Side-chain changes in a minibinder against dTDP-4-dehydrorhamnose 3,5-epimerase

The target is dTDP-4-dehydrorhamnose 3,5-epimerase from Alphaproteobacteria.

Target sequence: MQVLNTDIPGVRIVDPGRHMDDRGWLSEVWSQQTLADAGLDVTFTQDNLTFSPMPGVVRALHYQIPPEVQGKLITCLTGAIYDVALDIRVGSPTYGQHFALELRADHPRQLWVPPGLAHGYCSIKPDSMVLYKLTAPYDTHGAFGVLWNDPALEIDWPVSGDHAIVNGRDSAWPHLAELDSPFRWEE

Starting binder sequence: GMSSADRELLEKLVEELKASKTLEERQKIILKIYNIFINKGVMKEIAEIMREVYKELDKNGGKDYDDQ

Predicted structure:
Amino acid sequence: MQVLNTDIPGVRIVDPGRHMDDRGWLSEVWSQQTLADAGLDVTFTQDNLTFSPMPGVVRALHYQIPPEVQGKLITCLTGAIYDVALDIRVGSPTYGQHFALELRADHPRQLWVPPGLAHGYCSIKPDSMVLYKLTAPYDTHGAFGVLWNDPALEIDWPVSGDHAIVNGRDSAWPHLAELDSPFRWEE
Amino acid sequence: GMSSADRELLEKLVEELKASKTLEERQKIILKIYNIFINKGVMKEIAEIMREVYKELDKNGGKDYDDQ
């Protein structure tokens, strides 16, 4: 297993690898001890699956405030997604910047999104299934977001605005400039 | 620790929260609470109190579930 830093502090690429033979492959998609030994000592308490039958489905950009603050390990199980982490930690050297990564079923890479970032994705292929390993459960009261297509974010989403499939909640999040983020950068 | 004045303010906001009628109204008050107290070094105490408040609100809540 390899864990790589990104240009956004705490956002990491996790590559568990694949053990190949004539039947196919095995990948250790999560091992608490292996991940801890690689510098990600986290406890997951809930797993979610999403299924996006169409390309251009947008589920973004989400965060939860205390008490149920979420770190997320994101794995694409079928299809492919454009996965995005946005830094909303006030005082961060990368505040308002994002990291984006294509996650595909044919590659074992995962994205770790620490607490204090907003997360979302756009499906690239039909029938995209995504596993979320979460450090806290869903909290209706603390569920917030940032508008996915806010021009100030400069996110190169792989869907034109006319073809994005987005629900009412995700279409109504504030822009970054209006965001009252409860997260603070700690050196 | 939380001062008695801060505790009184939190209790008042929590009563306002419990009286709110929509999720949108509740979330605005919740965000206000966190923003008032974020720089006072009491966020662990606030989170513990709010966890219990949410349990009470959920006794009367519907199935309001969405992406995370």

All structures and binding outcomes here are computed predictions, not experimental measurements.

For the M43L+Y54H+Q68N variant, predicted affinity holds steady. The binder's M43 and Y54 lie in its third helix, and Q68 ends the chain. Neither the starting design nor the variant settles into a reliable position on the target, so there are no contacts to compare. The starting design remains the template, the best design so far and the one on which the next variant is built.

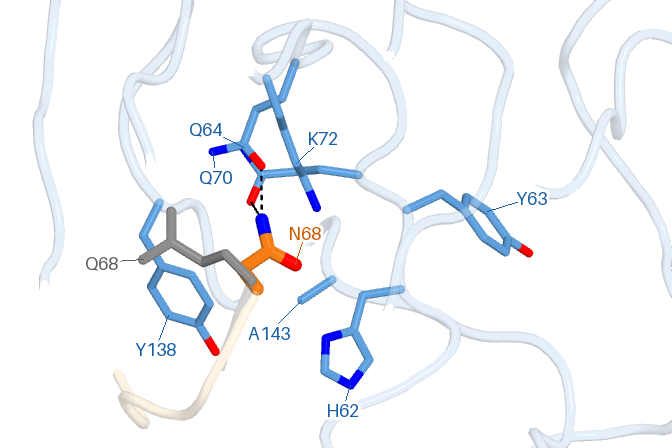
Binder change Q68N near target H62, Q70 and K72, with the old side chain in gray, the new one in orange and target residues in blue. These views use one predicted model apiece and draw its polar contacts as dashes; the text counts only contacts that most of the models share.

At first look, L23Q+Q27T+A47Y seems to hurt predicted binding. The binder's second helix gains a polar side chain at 23 and a short, branched one at 27, while its third gains a bulky ring at 47. With the placement still uncertain, the decline cannot be traced to any of them, and none is kept.

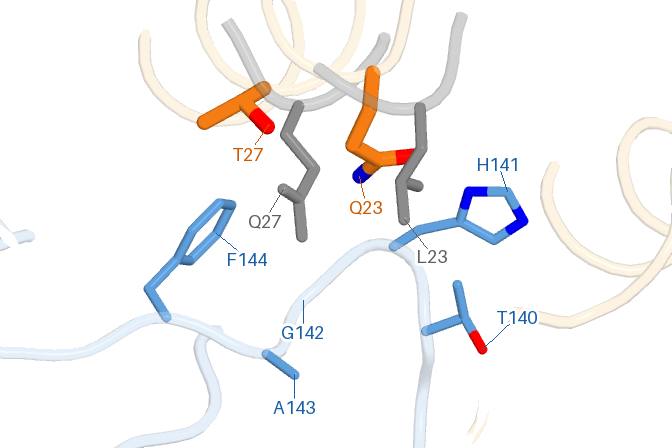
Binder changes Q27T and L23Q, with target residues T140 through F144.

For N39K+Y65V+D67Y, the model expects binding to hold. The changes add a positive charge to the loop after the binder's second helix and remove a negative one from its tail, where an aromatic ring also moves along the chain. No dependable complex emerges, and the template stays as it is.

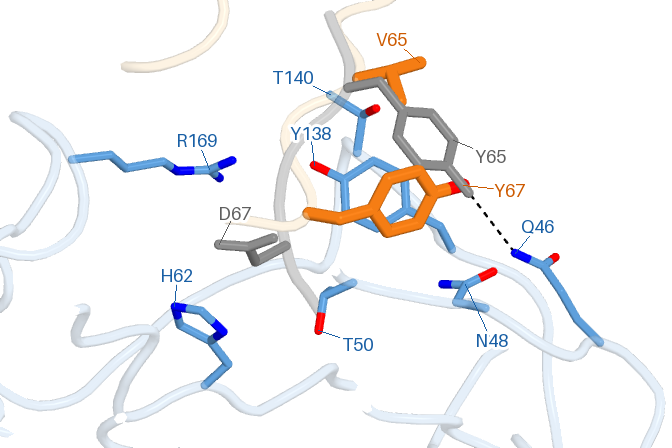
Binder changes D67Y and Y65V, with target residues including Q46, Y138 and R169.

For the Q27E variant, computed affinity declines. Glutamate keeps the shape of glutamine but puts a negative charge on the binder's second helix. The charge may be unwelcome, although no trustworthy contacts are available to show why. The change is dropped.

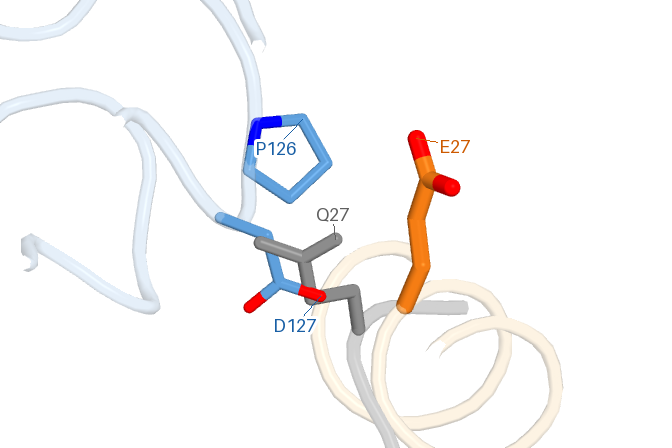
Binder change Q27E near target P126 and D127, with the old binder laid onto the new pose.

A first reading of R51L suggests that it hurts modelled binding. A long, positive side chain in the binder's third helix becomes a shorter hydrocarbon that can form neither salt bridges nor hydrogen bonds. The binder's position remains too uncertain to explain the result, and the template keeps R51.

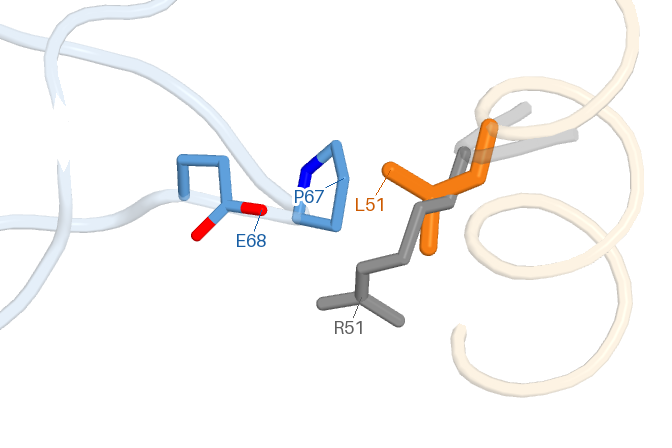
Binder change R51L, with target P67 and E68.

For D58S, the model expects binding to fall. Serine removes a negative charge from the loop after the binder's third helix. Again there is no well-defined interface from which to read a cause, and D58 is retained.

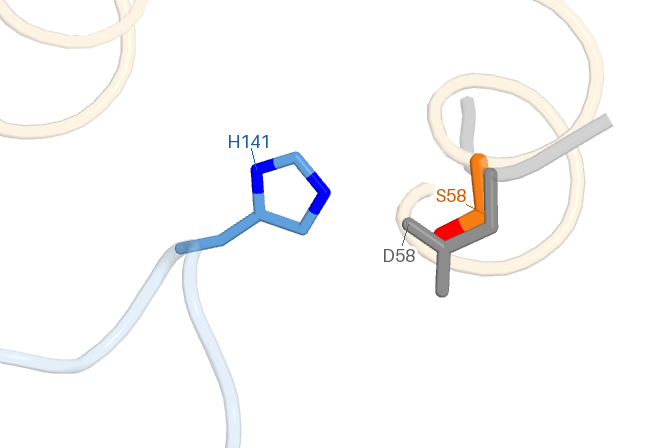
Binder change D58S, with target H141.

For the Q27K variant, predicted affinity improves, and the binder now takes a well-defined position on the target. Its new K27, in the second helix, donates a hydrogen bond to the backbone of target A143 and lies against the ring of target F144. Lysine plausibly suits this site because its hydrocarbon stem can cover an aromatic surface while its amino group reaches a backbone carbonyl. Glutamate, which fares worse here, has no such donor at its tip. This variant becomes the template.

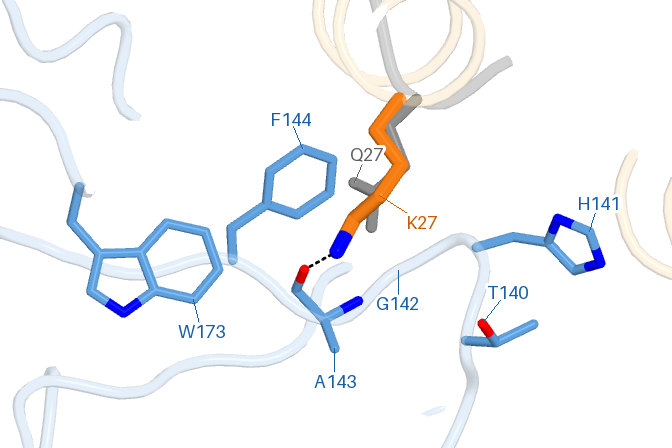
Binder change Q27K, with target residues including A143, F144 and W173.

On first inspection, N39E+Y65M seems to hurt predicted binding. In the template, the binder's loop residue N39 only grazes target R184, whereas Y65 in its tail hydrogen-bonds to target Q46 and rests on target Y138. The variant can no longer be placed reliably. Methionine lacks both the hydroxyl and the ring of tyrosine, which makes it a plausible cause, but its effect cannot be separated from that of the glutamate. Neither change is kept.

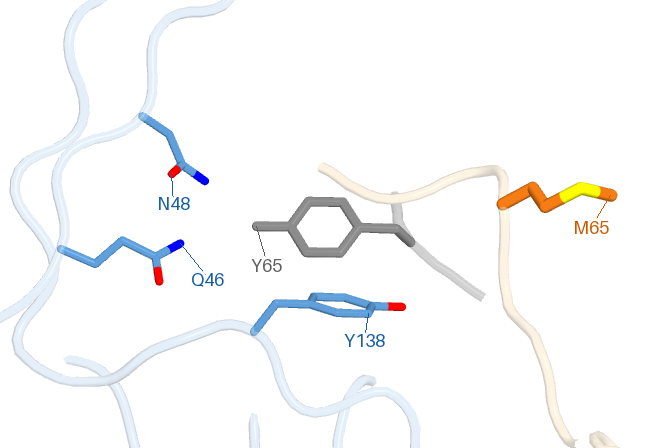
Binder change Y65M near target Q46, N48 and Y138, with the variant laid onto the earlier design's pose.

For I38V+A47N+K59A, the model expects binding to rise. In the binder's second helix, the smaller V38 leans on target R184 as isoleucine does. In the third, N47 takes over alanine's contact with target P67. Binder loop position 59 makes no lasting contact with either side chain.

The interface shifts elsewhere, however. Binder N35 gains hydrogen bonds to target D180 and R184, and binder M43 meets target P66, while binder Q68 loses hydrogen bonds to target Q70 and K72. A better seating of the helices may account for the gain, though no single change can be credited. All three enter the template.

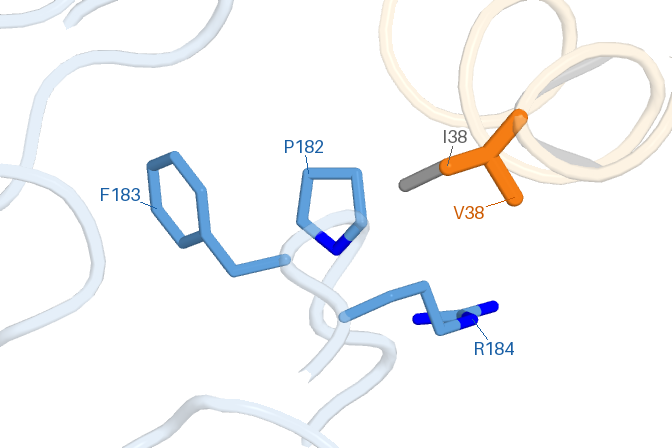
Binder change I38V, with target P182, F183 and R184.

For the R51F+L57M+D66S variant, computed affinity declines sharply, and the binder loses its defined position. In the template, binder R51 lies against target P67 and forms a salt bridge with target E68. Beyond the third helix, binder L57 touches target H141, and binder D66 pairs with target R169. Neither phenylalanine nor serine can sustain a salt bridge, so lost charge pairing is a likely explanation, although the methionine may also contribute. The template is unchanged.

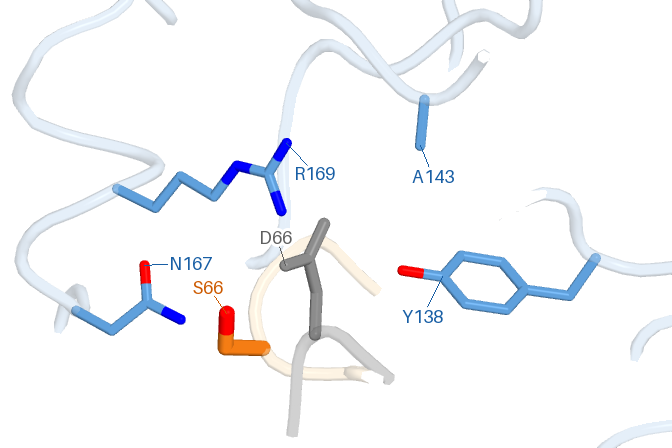
Binder change D66S, with target Y138, A143, N167 and R169.

At first sight, N35L seems to help modelled binding. Asparagine at this position in the binder's second helix hydrogen-bonds to target R184 and to both the side chain and backbone of target D180, while touching target D180 and P182. Leucine gives up the hydrogen bonds and keeps the packing, and binder L31 slips away from target I65.

Hydrogen bonds at an exposed site often do little more than replace bonds to water, whereas covering a proline ring with hydrocarbon can yield a net gain. That balance may be what favors leucine, which is carried forward.

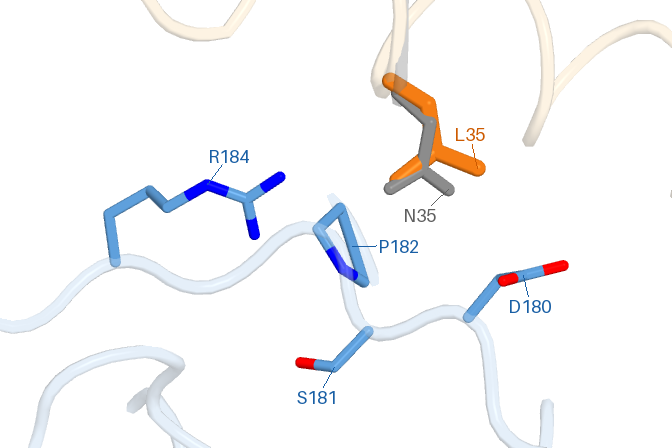
Binder change N35L, with target D180, S181, P182 and R184.

For N39D+Y54K, the model expects binding to rise. The glancing contact of binder N39 with target R184 becomes a salt bridge, with D39 packed against the arginine. In the binder's third helix, Y54 touches target P67, D139 and H141. K54 gives up the histidine, stays against the other two and forms a salt bridge with target D139. Meanwhile binder L23 comes to rest on target T140 and H141, and binder R26 hydrogen-bonds to that histidine.

Each new side chain faces an opposite charge, which probably helps, though their shares of the gain are unknown. Both join the template.

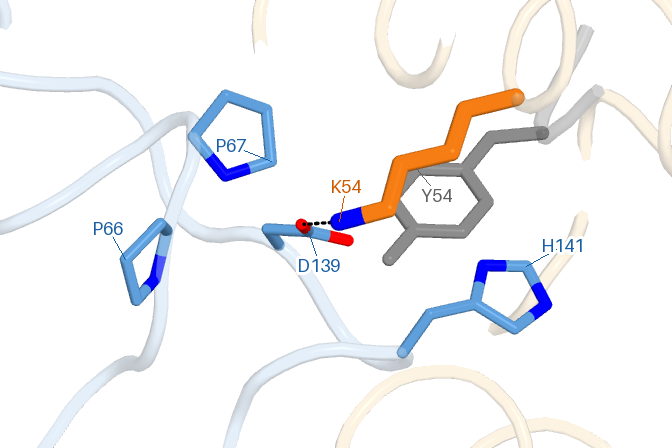
Binder change Y54K, with target P66, P67, D139 and H141.

For the D39Q variant, predicted affinity declines steeply. The longer, neutral glutamine loses the salt bridge and packing with target R184 and finds no other steady partner. Binder R51 also loses its hydrogen bond to the backbone of target P67. This single change suggests that the aspartate anchors the binder's loop and helps seat the neighboring helix. Since the earlier glutamate comes paired with Y65M, it remains open whether a longer acid could serve. D39 stays.

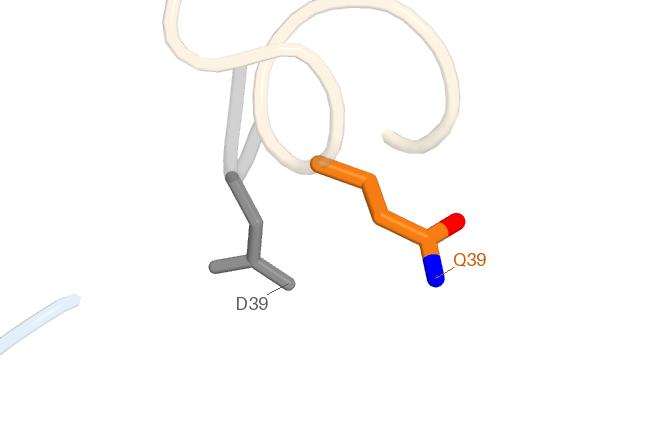
Binder change D39Q, with the old binder laid onto the new pose and no target residue close enough to be drawn.

A first reading of K27N indicates that it badly hurts predicted binding. Binder K27 packs against target H141 and F144 and bonds to the backbone of target A143, despite lying near the like charge of target R169. The shorter asparagine still touches both rings, but hydrogen-bonds to target H141 and the backbone of target T140 instead.

Binder R26 loses its hold on target H141, which binder K54 now touches. Binder Y34 trades packing on target P67 for a hydrogen bond to the backbone of target P66, and the backbone of binder Q68 bonds to target H62. The new bonds evidently do not compensate, perhaps because asparagine cannot reach target A143 and disturbs the contacts around the histidine. The template keeps lysine.

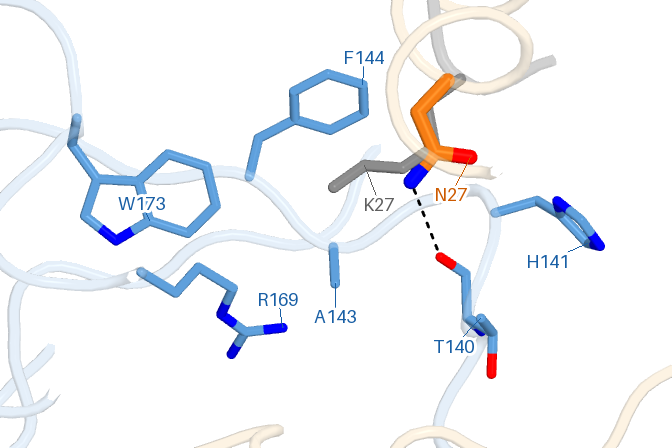
Binder change K27N, with target residues including T140, H141, A143 and F144.

For M43L, the model expects binding to hold. Methionine in the binder's third helix touches target P66, whereas the less extended leucine makes no steady contact with the target. That contact therefore appears to contribute little. With no gain from the change, M43 remains.

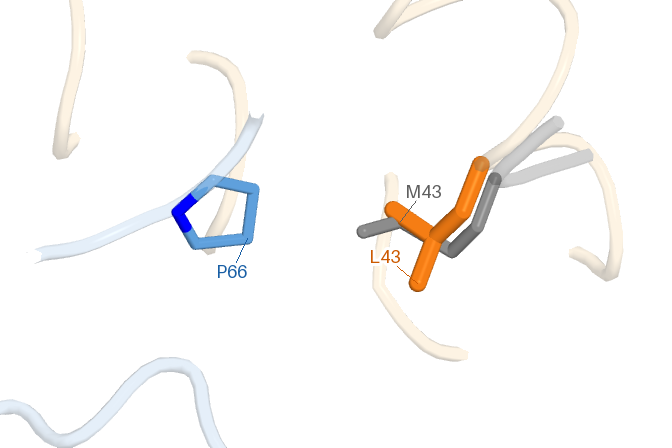
Binder change M43L, with target P66.

For the A5E+E11D variant, computed affinity holds steady. One change adds an acidic side chain to the binder's first helix, and the other shortens one already there. Neither position engages the target before or after, which fits the neutral result. The changes are not carried forward.

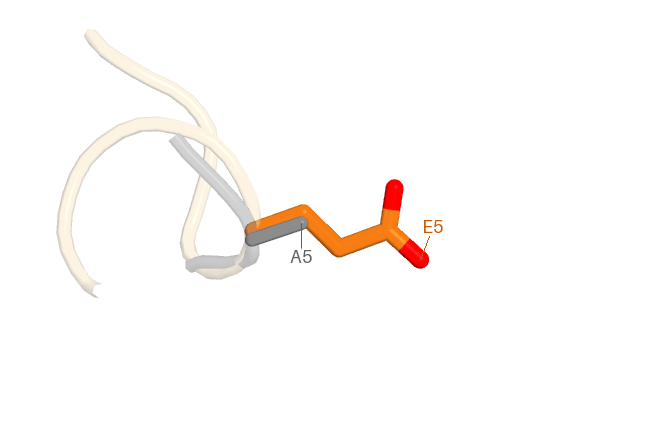
Binder change A5E, with no target residue close enough to be drawn.

On first inspection, K27I seems to hurt modelled binding severely. The binder no longer has a dependable position on the target. Isoleucine offers hydrocarbon that might cover target H141 and F144, but it is short, branched and unable to donate a side-chain hydrogen bond to target A143. Removing the positive charge near target R169 is evidently not enough to offset this. Taken with the other residues tried at binder position 27, the result suggests that the site needs length together with a positively charged donor. The change is rejected.

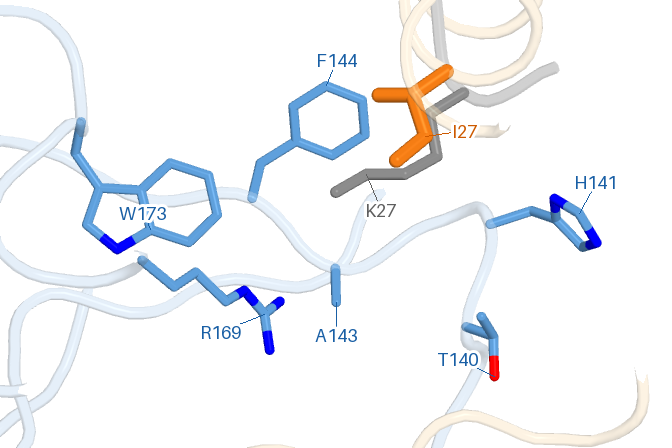
Binder change K27I, with target residues including H141, A143, F144 and R169.

The best design overall is the template carrying Q27K+N35L+I38V+N39D+A47N+Y54K+K59A. It is predicted to bind far better than the starting design, through a confidently modelled interface.

Final binder sequence: GMSSADRELLEKLVEELKASKTLEERKKIILKIYLIFVDKGVMKEINEIMREVKKELDANGGKDYDDQ

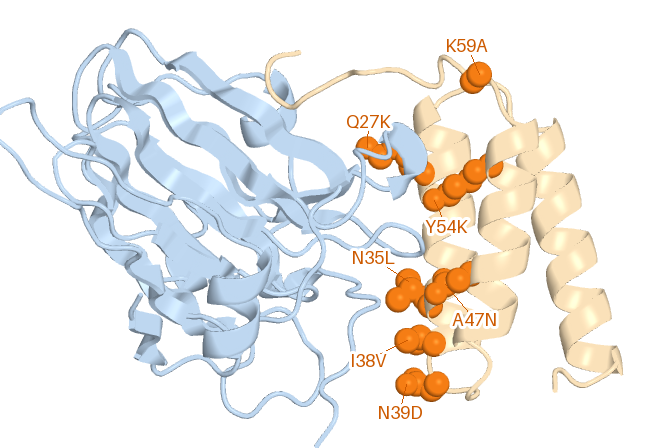
The whole final complex, with the target in pale blue, the binder in pale orange and the side chains that differ from the start as orange spheres.

Against this target, the predictions favor a binder whose second helix covers H141, F144 and P182 with nonpolar surface. The best-supported choices are lysine at binder position 27, reaching the backbone of target A143; leucine at 35, against target P182; and aspartate at 39, paired with target R184. Around them, binder L23, R26, I30 and L57 gather on target H141, binder L31 meets target I65, F144 and P182, and binder Y34 covers target P66 and P67.

With less direct support, the predictions favor positive side chains at binder positions 51 and 54, facing target E68 and D139. In the tail, they favor keeping binder Y65 against target Q46 and Y138. The tail's charge pairing varies: binder D66 meets target R169 in an earlier template, and binder D67 meets target R59 in the final design.

The predictions disfavor short, branched or acidic side chains at binder position 27, glutamine in place of D39, and combined changes that strip away salt bridges. They are tolerant of leucine at 43 and of the changes tried in the first helix. Extra hydrogen bonds are no guarantee of better predicted binding, which seems to depend more on matching each side chain's reach, charge and nonpolar surface to the patch it faces.